# Side-chain swaps in a minibinder against bacterial phosphopantetheine adenylyltransferase

Target sequence: MRRGVYAGSFDPVTNGHLWMIEHGVRLFDEMIVAIGENPDKRYTFSVEERVAMLRETTAHLTNLRVEIFENRFLVDYAREESADYILRGIREAADYEFERKMRYVNADLAPHIDTVFLMPPREIAEISSTMVKGLVGPGNWESVVCQYVPQPVFERLLAWRQSQPR

Starting binder sequence: GIVIEIRLRVYIEDVDKTVTVTVRVKIDEREKSDVFVWIFDLDGKRIVVVVIVKTRIDDDGKIHIRVRVYLMEIHDPDDLPGLYAR

A model of the two together, with the target as the first chain:
């Protein structure tokens, strides 16, 4: 049994995350998409909304579950879930530098858990939750943003924009 | 029991600054690892400091301590859950 964990904030999930999830489910028998909740961090969407967006976005996948972890290291969560693999994305050289150091920390904590890296294609490598949220604003943002997020996320961004003061 | 306080001055080359972190470790097991995480916002960069303290009491009752320090810059705020959720 190969079980992998893909962790993030997913605030919101983007087409960049979706690429990683769709390709990750091909590598593992089971995959956990794990929302890492930090109570001191200010999120745009509640954890309930982020779970809902993830589940709706991944409803076509059968060997995947969405979970929340908090108050622990990812490798401790992975061990509790009997997951021997952590999945990470690398887009550029600076990502590699960060991910290499993270790999060393995780190995010190749990030497039996391996990290697997995937490199997304260029056209989606630049997509991030921060970039997406930054594009929401005045003007014709909808036609631009809809290209970068799954439909359930786009619907929530529309609602989010309408709730913002102008 | 014994409590060890370790004060570390950590030089962060990328921003040419030094931060001080203090960790306290209770030595109450024959072998133990303690991990501490700090996040600093320095000159527009978000720097993570991880301190890992491993302690071991040998058969003679001597205490052995190993400290490892890792420095990482967060470029994407979504990268931290790849390590830690508070």
């Amino acid at each position: 049994m190969r079980r992998g964990v893909y962790a993030g904030s997913f605030d919101p999930v983007t087409n960049g995350h979706l690429w990683m999830i769709e390709h990750g489910v091909r590598l593992f028998d089971e995959m956990i998409v794990a929302i890492g909740e930090n109570p001191d961090k200010r999120y745009t969407f509640s954890v309930e909304e982020r779970v809902a967006m993830l589940r709706e976005t991944t409803a076509h996948l059968t060997n995947l579950r969405v979970e929340i972890f908090e108050n622990r290291f990812l490798v401790d969560y992975a061990r509790e879930e009997s997951a021997d693999y952590i999945l990470r994305g690398i887009r550029e050289a600076a990502d590699y530098e960060f991910e290499r150091k993270m790999r060393y920390v995780n190995a010190d904590l749990a030497p039996h858990i391996d990290t697997v890296f995937l490199m997304p294609p260029r056209e989606i490598a630049e997509i991030s939750s921060t970039m997406v949220k930054g594009l929401v604003g005045p003007g014709n943002w909808e036609s631009v943003v809809c290209q970068y997020v799954p439909q359930p996320v786009f619907e929530r961004l529309l609602a989010w924009r309408q709730s913002q003061p102008r | 029991g014994i409590v060890i306080e370790i004060r570390l001055r950590v030089y962060i080359e990328d921003v040419d600054k030094t931060v001080t972190v203090t960790v306290r470790v209770k030595i109450d097991e024959r072998e133990k690892s303690d991990v501490f995480v700090w996040i600093f916002d320095l000159d527009g960069k978000r720097i993570v400091v991880v301190v890992i303290v491993k302690t071991r009491i040998d058969d003679d009752g001597k205490i052995h301590i190993r400290v490892r320090v890792y420095l990482m810059e967060i470029h994407d705020p979504d990268d931290l859950p790849g390590l830690y959720a508070r």

All structures and binding outcomes here were predicted by computation, and none was measured.

## 1. R86K

The binder's last residue, R86, formed a salt bridge with target D40 and a backbone hydrogen bond with target N71. Swapping it for lysine left predicted affinity about the same, so the starting design remained the current lead. Lysine kept both links and added contact with target N38. Either positive side chain apparently served here.

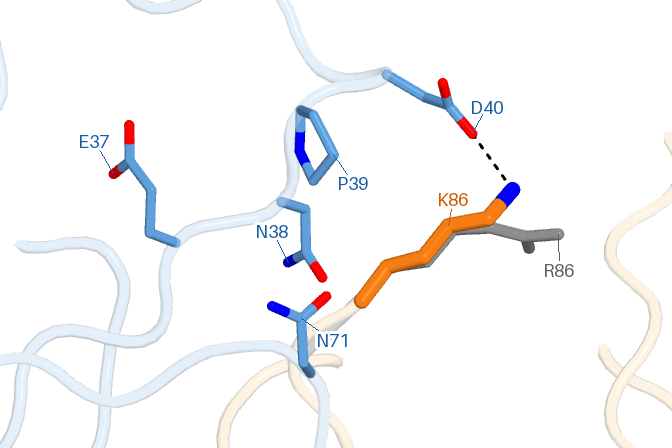
R86K near target E37, N38, P39, D40 and N71, with the old side chain gray, the new one orange and target residues blue. These views use one predicted model apiece and draw its polar contacts as dashes; the description keeps to bonds found in a majority of the models.

## 2. S33I and P77Y

Binder S33, on strand 3, had no stable target contact, while P77, in the helix, only grazed target S9, K41 and T130. The predicted effect was positive, and this mutant became the current lead. Y77 rested against target K41, and I33 brushed target D108 and L109. The larger side chains probably buried more surface, though neither swap could be credited alone.

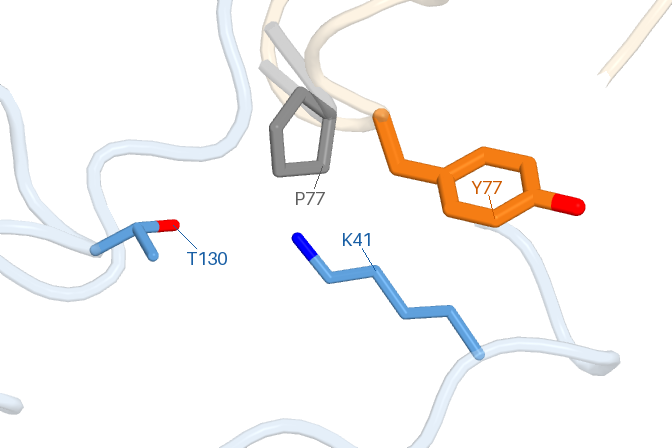
P77Y with target K41 and T130.

## 3. Y84G

Binder Y84, in the final loop, lay against target F73. With glycine there, the mutant scored below the current lead. Its placement on the target was too uncertain to read contacts from. Plausibly, the swap cost aromatic packing and made the loop more flexible.

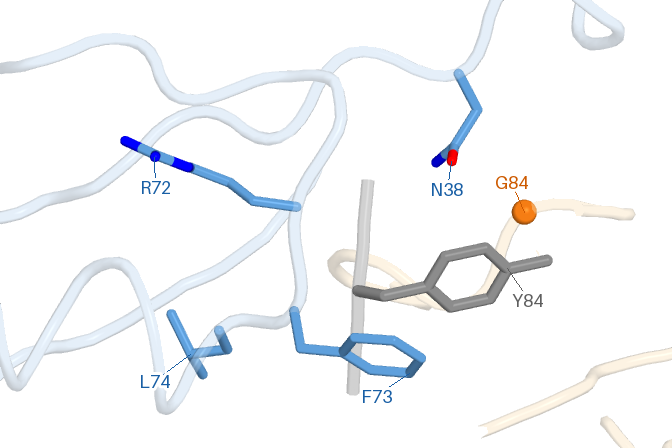
Y84G, overlaid on the earlier design's pose, near target N38, R72, F73 and L74.

## 4. P81L

In the binder's helix, P81 touched target A7, G8, G36 and F69. Leucine made the modelled interaction much stronger and was carried forward. L81 settled against target G8, S9, G36 and E37. Glycines leave their backbone accessible, and leucine's longer nonpolar side chain may have covered that surface better. The gain came even though binder D79 lost its salt bridge to target R88, perhaps offset by its no longer sitting near the like charge of target E99.

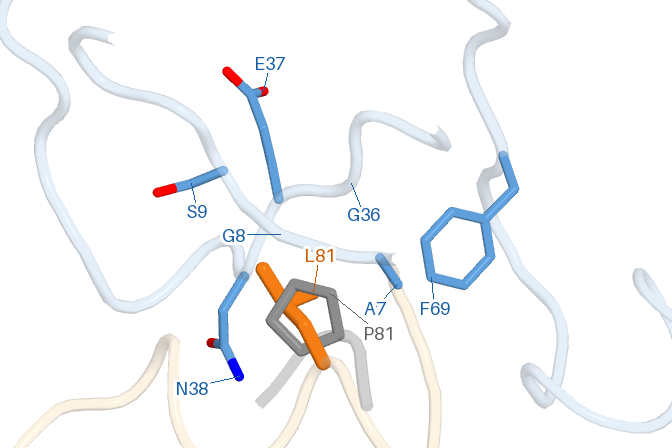
P81L among target A7, G8, S9, G36, E37 and F69.

## 5. L83G

Binder L83 nestled against target F73, M102 and V105, and its backbone hydrogen-bonded to that of target L74. Predicted affinity decreased sharply with glycine, so leucine stayed. No reliable bound arrangement emerged for the mutant. Removing the side chain likely uncovered a hydrophobic patch and may also have loosened the helix.

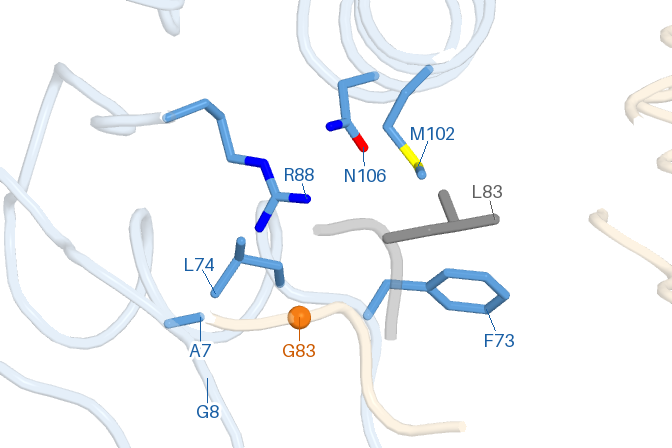
L83G, overlaid on the earlier design's pose, near target F73, L74, M102 and N106.

## 6. Y77S and D79Y

Binder Y77 by then lay along target N38, D40 and K41, and binder D79 touched target F98. The pair had a negative predicted effect and was dropped. S77 hydrogen-bonded to target N38 and D40, while Y79 stayed on F98 and hydrogen-bonded to target R88, R91 and D95. Surface hydrogen bonds compete with water, so these may not have repaid the loss of the ring at 77, although either swap could have been responsible.

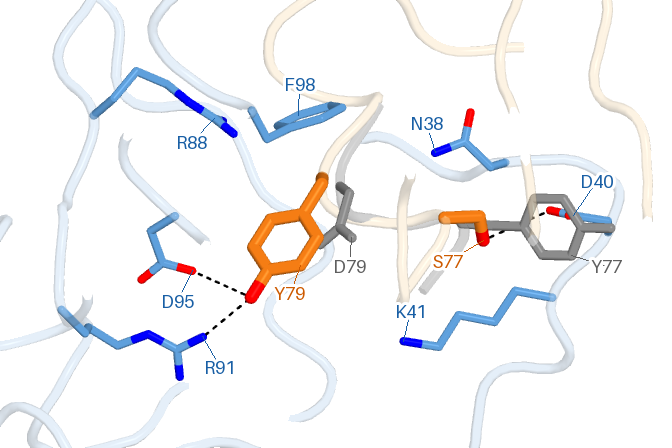
D79Y and Y77S with target N38, D40, K41, R88, R91, D95 and F98.

## 7. D14E, V35I and V48L

Binder V35, on strand 3, contacted target F73 and L109, whereas D14 in a loop and V48 on strand 4 made no lasting contact. The mutant scored above the current lead and replaced it. I35 kept the same partners, and E14 and L48 still did not engage the target. Isoleucine's extra carbon may have filled the hydrophobic patch better, but the contacts did not establish which swap mattered.

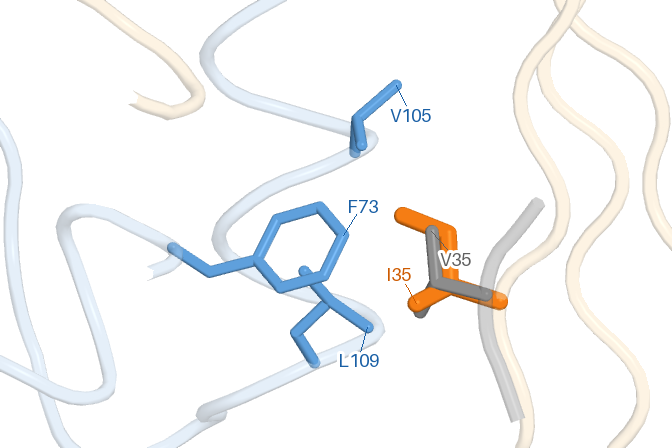
V35I beside target F73, V105 and L109.

## 8. M72F and L81N

Binder M72, on strand 5, lay against target F98, K101 and M102, and binder L81 covered target G8, S9, G36 and E37. The modelled interaction got much weaker, and neither swap was kept. F72 retained methionine's partners and added target V105. N81 touched G8 and hydrogen-bonded to S9 but let go of G36 and E37. That reduced coverage was a plausible cause, though the rigid ring at 72 could also have fitted poorly.

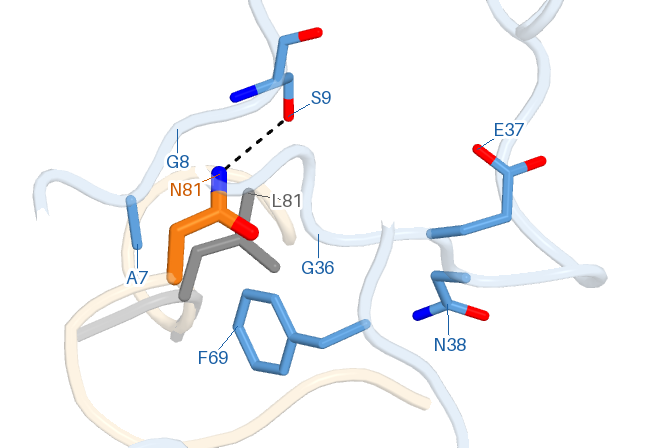
L81N among target A7, G8, S9, G36 and E37.

## 9. Y70F and D78E

On strand 5, binder Y70 touched target Y104, V105 and D108, hydrogen-bonding to the last. In the helix, binder D78 hydrogen-bonded to target S9 and Y43 and paired with the charge of target K41. This mutant scored far below the current lead. Lacking the hydroxyl, F70 lost D108, while the longer E78 kept S9 and K41 but lost Y43. Both swaps were conservative, suggesting that precise polar geometry mattered at one or both sites.

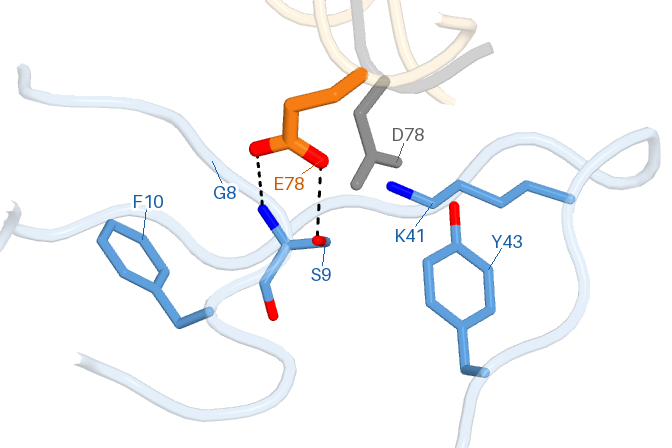
D78E with target G8, S9, F10, K41 and Y43.

## 10. I52L

Binder I52, on strand 4, sat against target V105, D108 and L109. The predicted effect of leucine was neutral, and isoleucine stayed. L52 reached the same residues, so this site seemed to tolerate either branching pattern in a nonpolar side chain of this size.

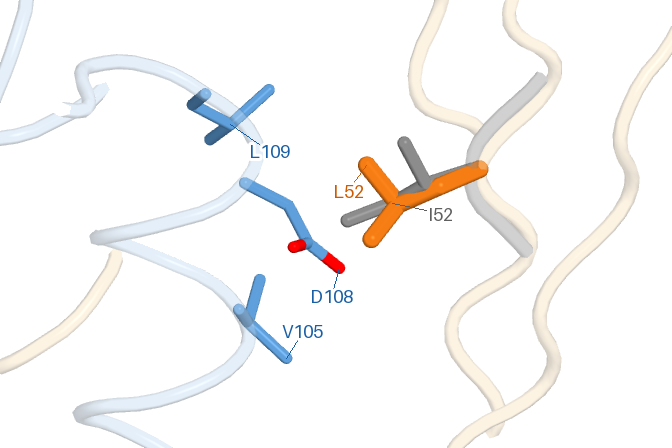
I52L against target V105, D108 and L109.

## 11. M72V, Y77K and D79M

In the current lead, M72 touched target F98, K101 and M102, Y77 touched target N38, D40 and K41, and D79 touched target F98. Together the swaps greatly decreased predicted affinity and were discarded. V72 fell short of M102, K77 retained only K41, and M79 gained target R88, D95 and E99. Thinner packing at 72 and 77 may have been to blame, along with placing one lysine beside another.

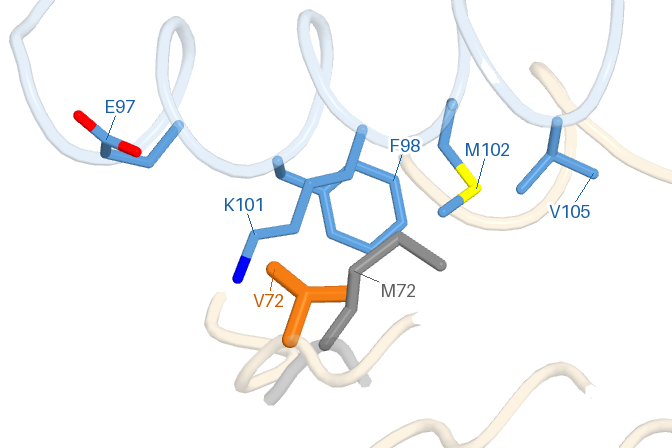
M72V near target E97, F98, K101, M102 and V105.

## 12. V50D

Binder V50, on strand 4, met V105 on a target helix. Aspartate had a strongly negative predicted effect, so valine was retained. D50 still lay against V105, which offered nothing to balance its charge. The likely cost was stripping water from a carboxylate at a hydrophobic contact.

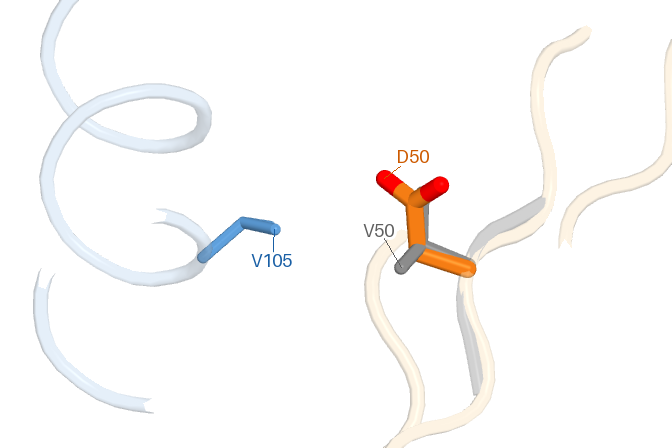
V50D facing target V105.

## 13. D79Q

Binder D79 leaned on target F98. With glutamine, the modelled interaction was essentially unchanged, and the current lead stood. Q79 made the same contact, suggesting that the negative charge was dispensable here.

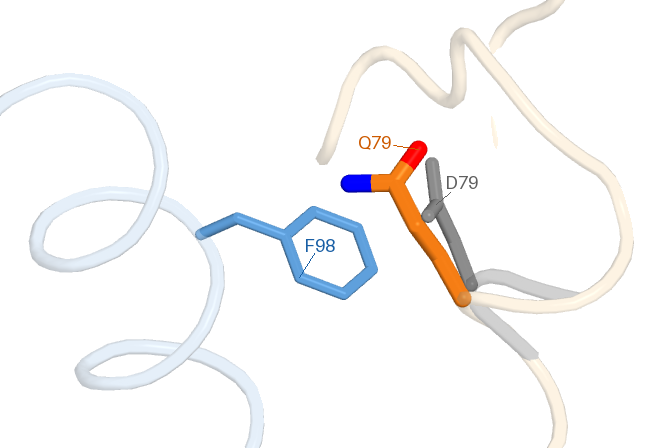
D79Q beside target F98.

## 14. I33F

Binder I33 only skimmed target D108 and L109. Predicted affinity decreased with phenylalanine, and the swap was set aside. F33 made fuller contact with D108, so contact alone did not explain the result. A bulky nonpolar ring may have been a poor neighbour for that carboxylate.

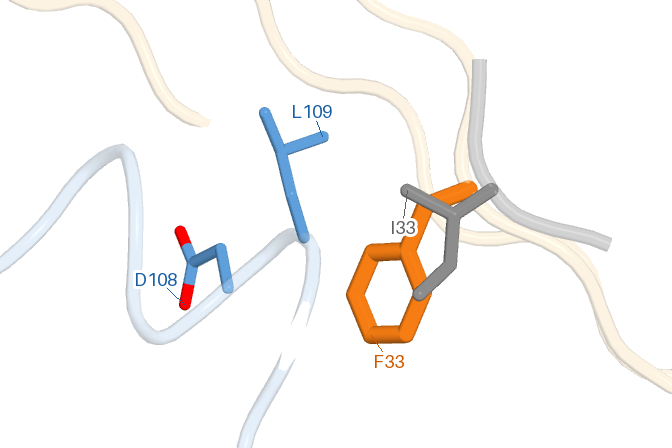
I33F near target D108 and L109.

## 15. Y77P and L81F

These swaps restored the binder's starting proline at 77, where tyrosine touched target N38, D40 and K41, and enlarged L81, which covered target G8, S9, G36 and E37. The modelled interaction got weaker, and the current lead held. P77 scarcely reached K41, whereas F81 kept leucine's partners and added target A7. Losing tyrosine's packing seemed the simpler explanation, but phenylalanine was never tested alone at 81.

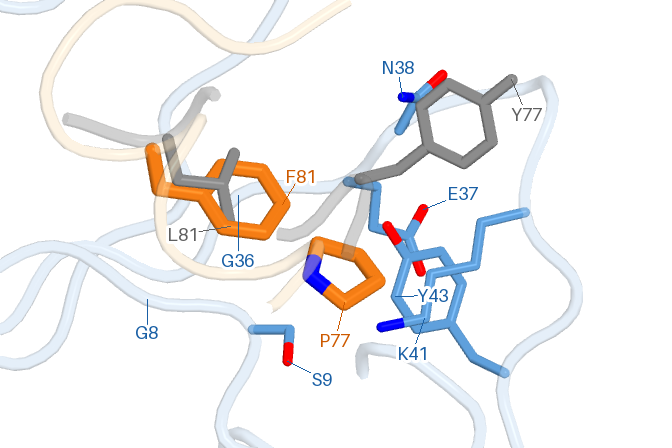
L81F and Y77P with target G8, S9, G36, E37, N38 and K41.

## 16. R68M, Y77A and D78F

Binder R68, on strand 5, formed a salt bridge with target D108. Binder Y77 rested on target N38, D40 and K41, and binder D78 made polar links to target S9, K41 and Y43. The mutant scored far below the current lead. M68 still touched D108 without pairing charges, A77 merely grazed target R91, and F78 lay against target A94 and F98, holding K41 only through a backbone hydrogen bond. Lost salt bridges and rearranged helix contacts probably contributed, in shares that could not be separated.

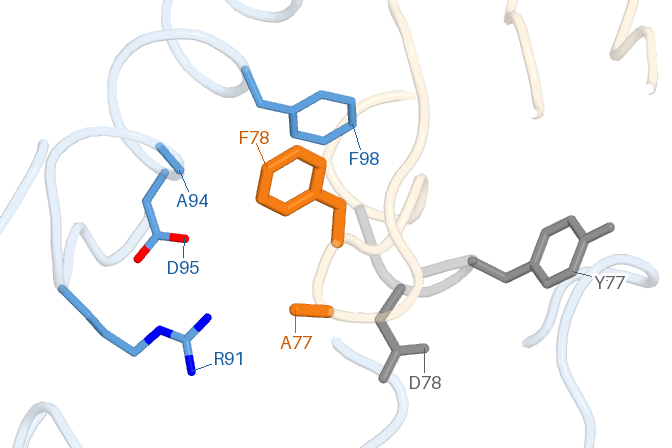
D78F and Y77A near target R91, A94, D95 and F98, with the old binder overlaid on the new pose.

## The best design and what the target favors

Mutant 7 was the best overall and scored far above the starting design. It carried D14E, S33I, V35I, V48L, P77Y and P81L.

Final binder sequence: GIVIEIRLRVYIEEVDKTVTVTVRVKIDEREKIDIFVWIFDLDGKRILVVVIVKTRIDDDGKIHIRVRVYLMEIHDYDDLLGLYAR

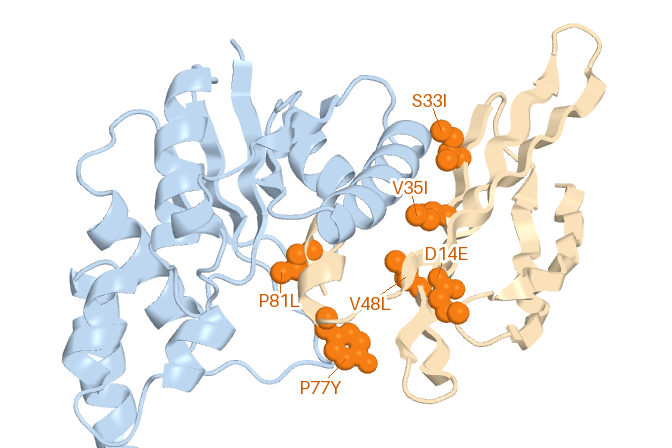
The final complex, with the target pale blue, the binder pale orange and side chains that differ from the start as orange spheres.

The predictions favored nonpolar side chains over the target surface formed by F73, F98, M102, V105 and L109, supplied by binder I35, V50, I52, M72 and L83 and the ring of Y84. They also favored leucine at binder 81, against target G8 and G36, which gave the clearest gain from a single swap.

Around this core, the favored designs kept binder R68 and Y70 paired with target D108, binder D78 linked to target S9, K41 and Y43, and binder Y77 along the target's N38–K41 loop. The evidence for these positions, as for 35 and 72, came only from combined swaps. The binder tolerated leucine at 52, glutamine at 79 and lysine at 86.

The predictions argued against glycine at binder 83 or 84, a negative charge at 50 and phenylalanine at 33. More tentatively, they disfavored trading broad packing at 77 or 81 for small polar side chains, even when those made new hydrogen bonds.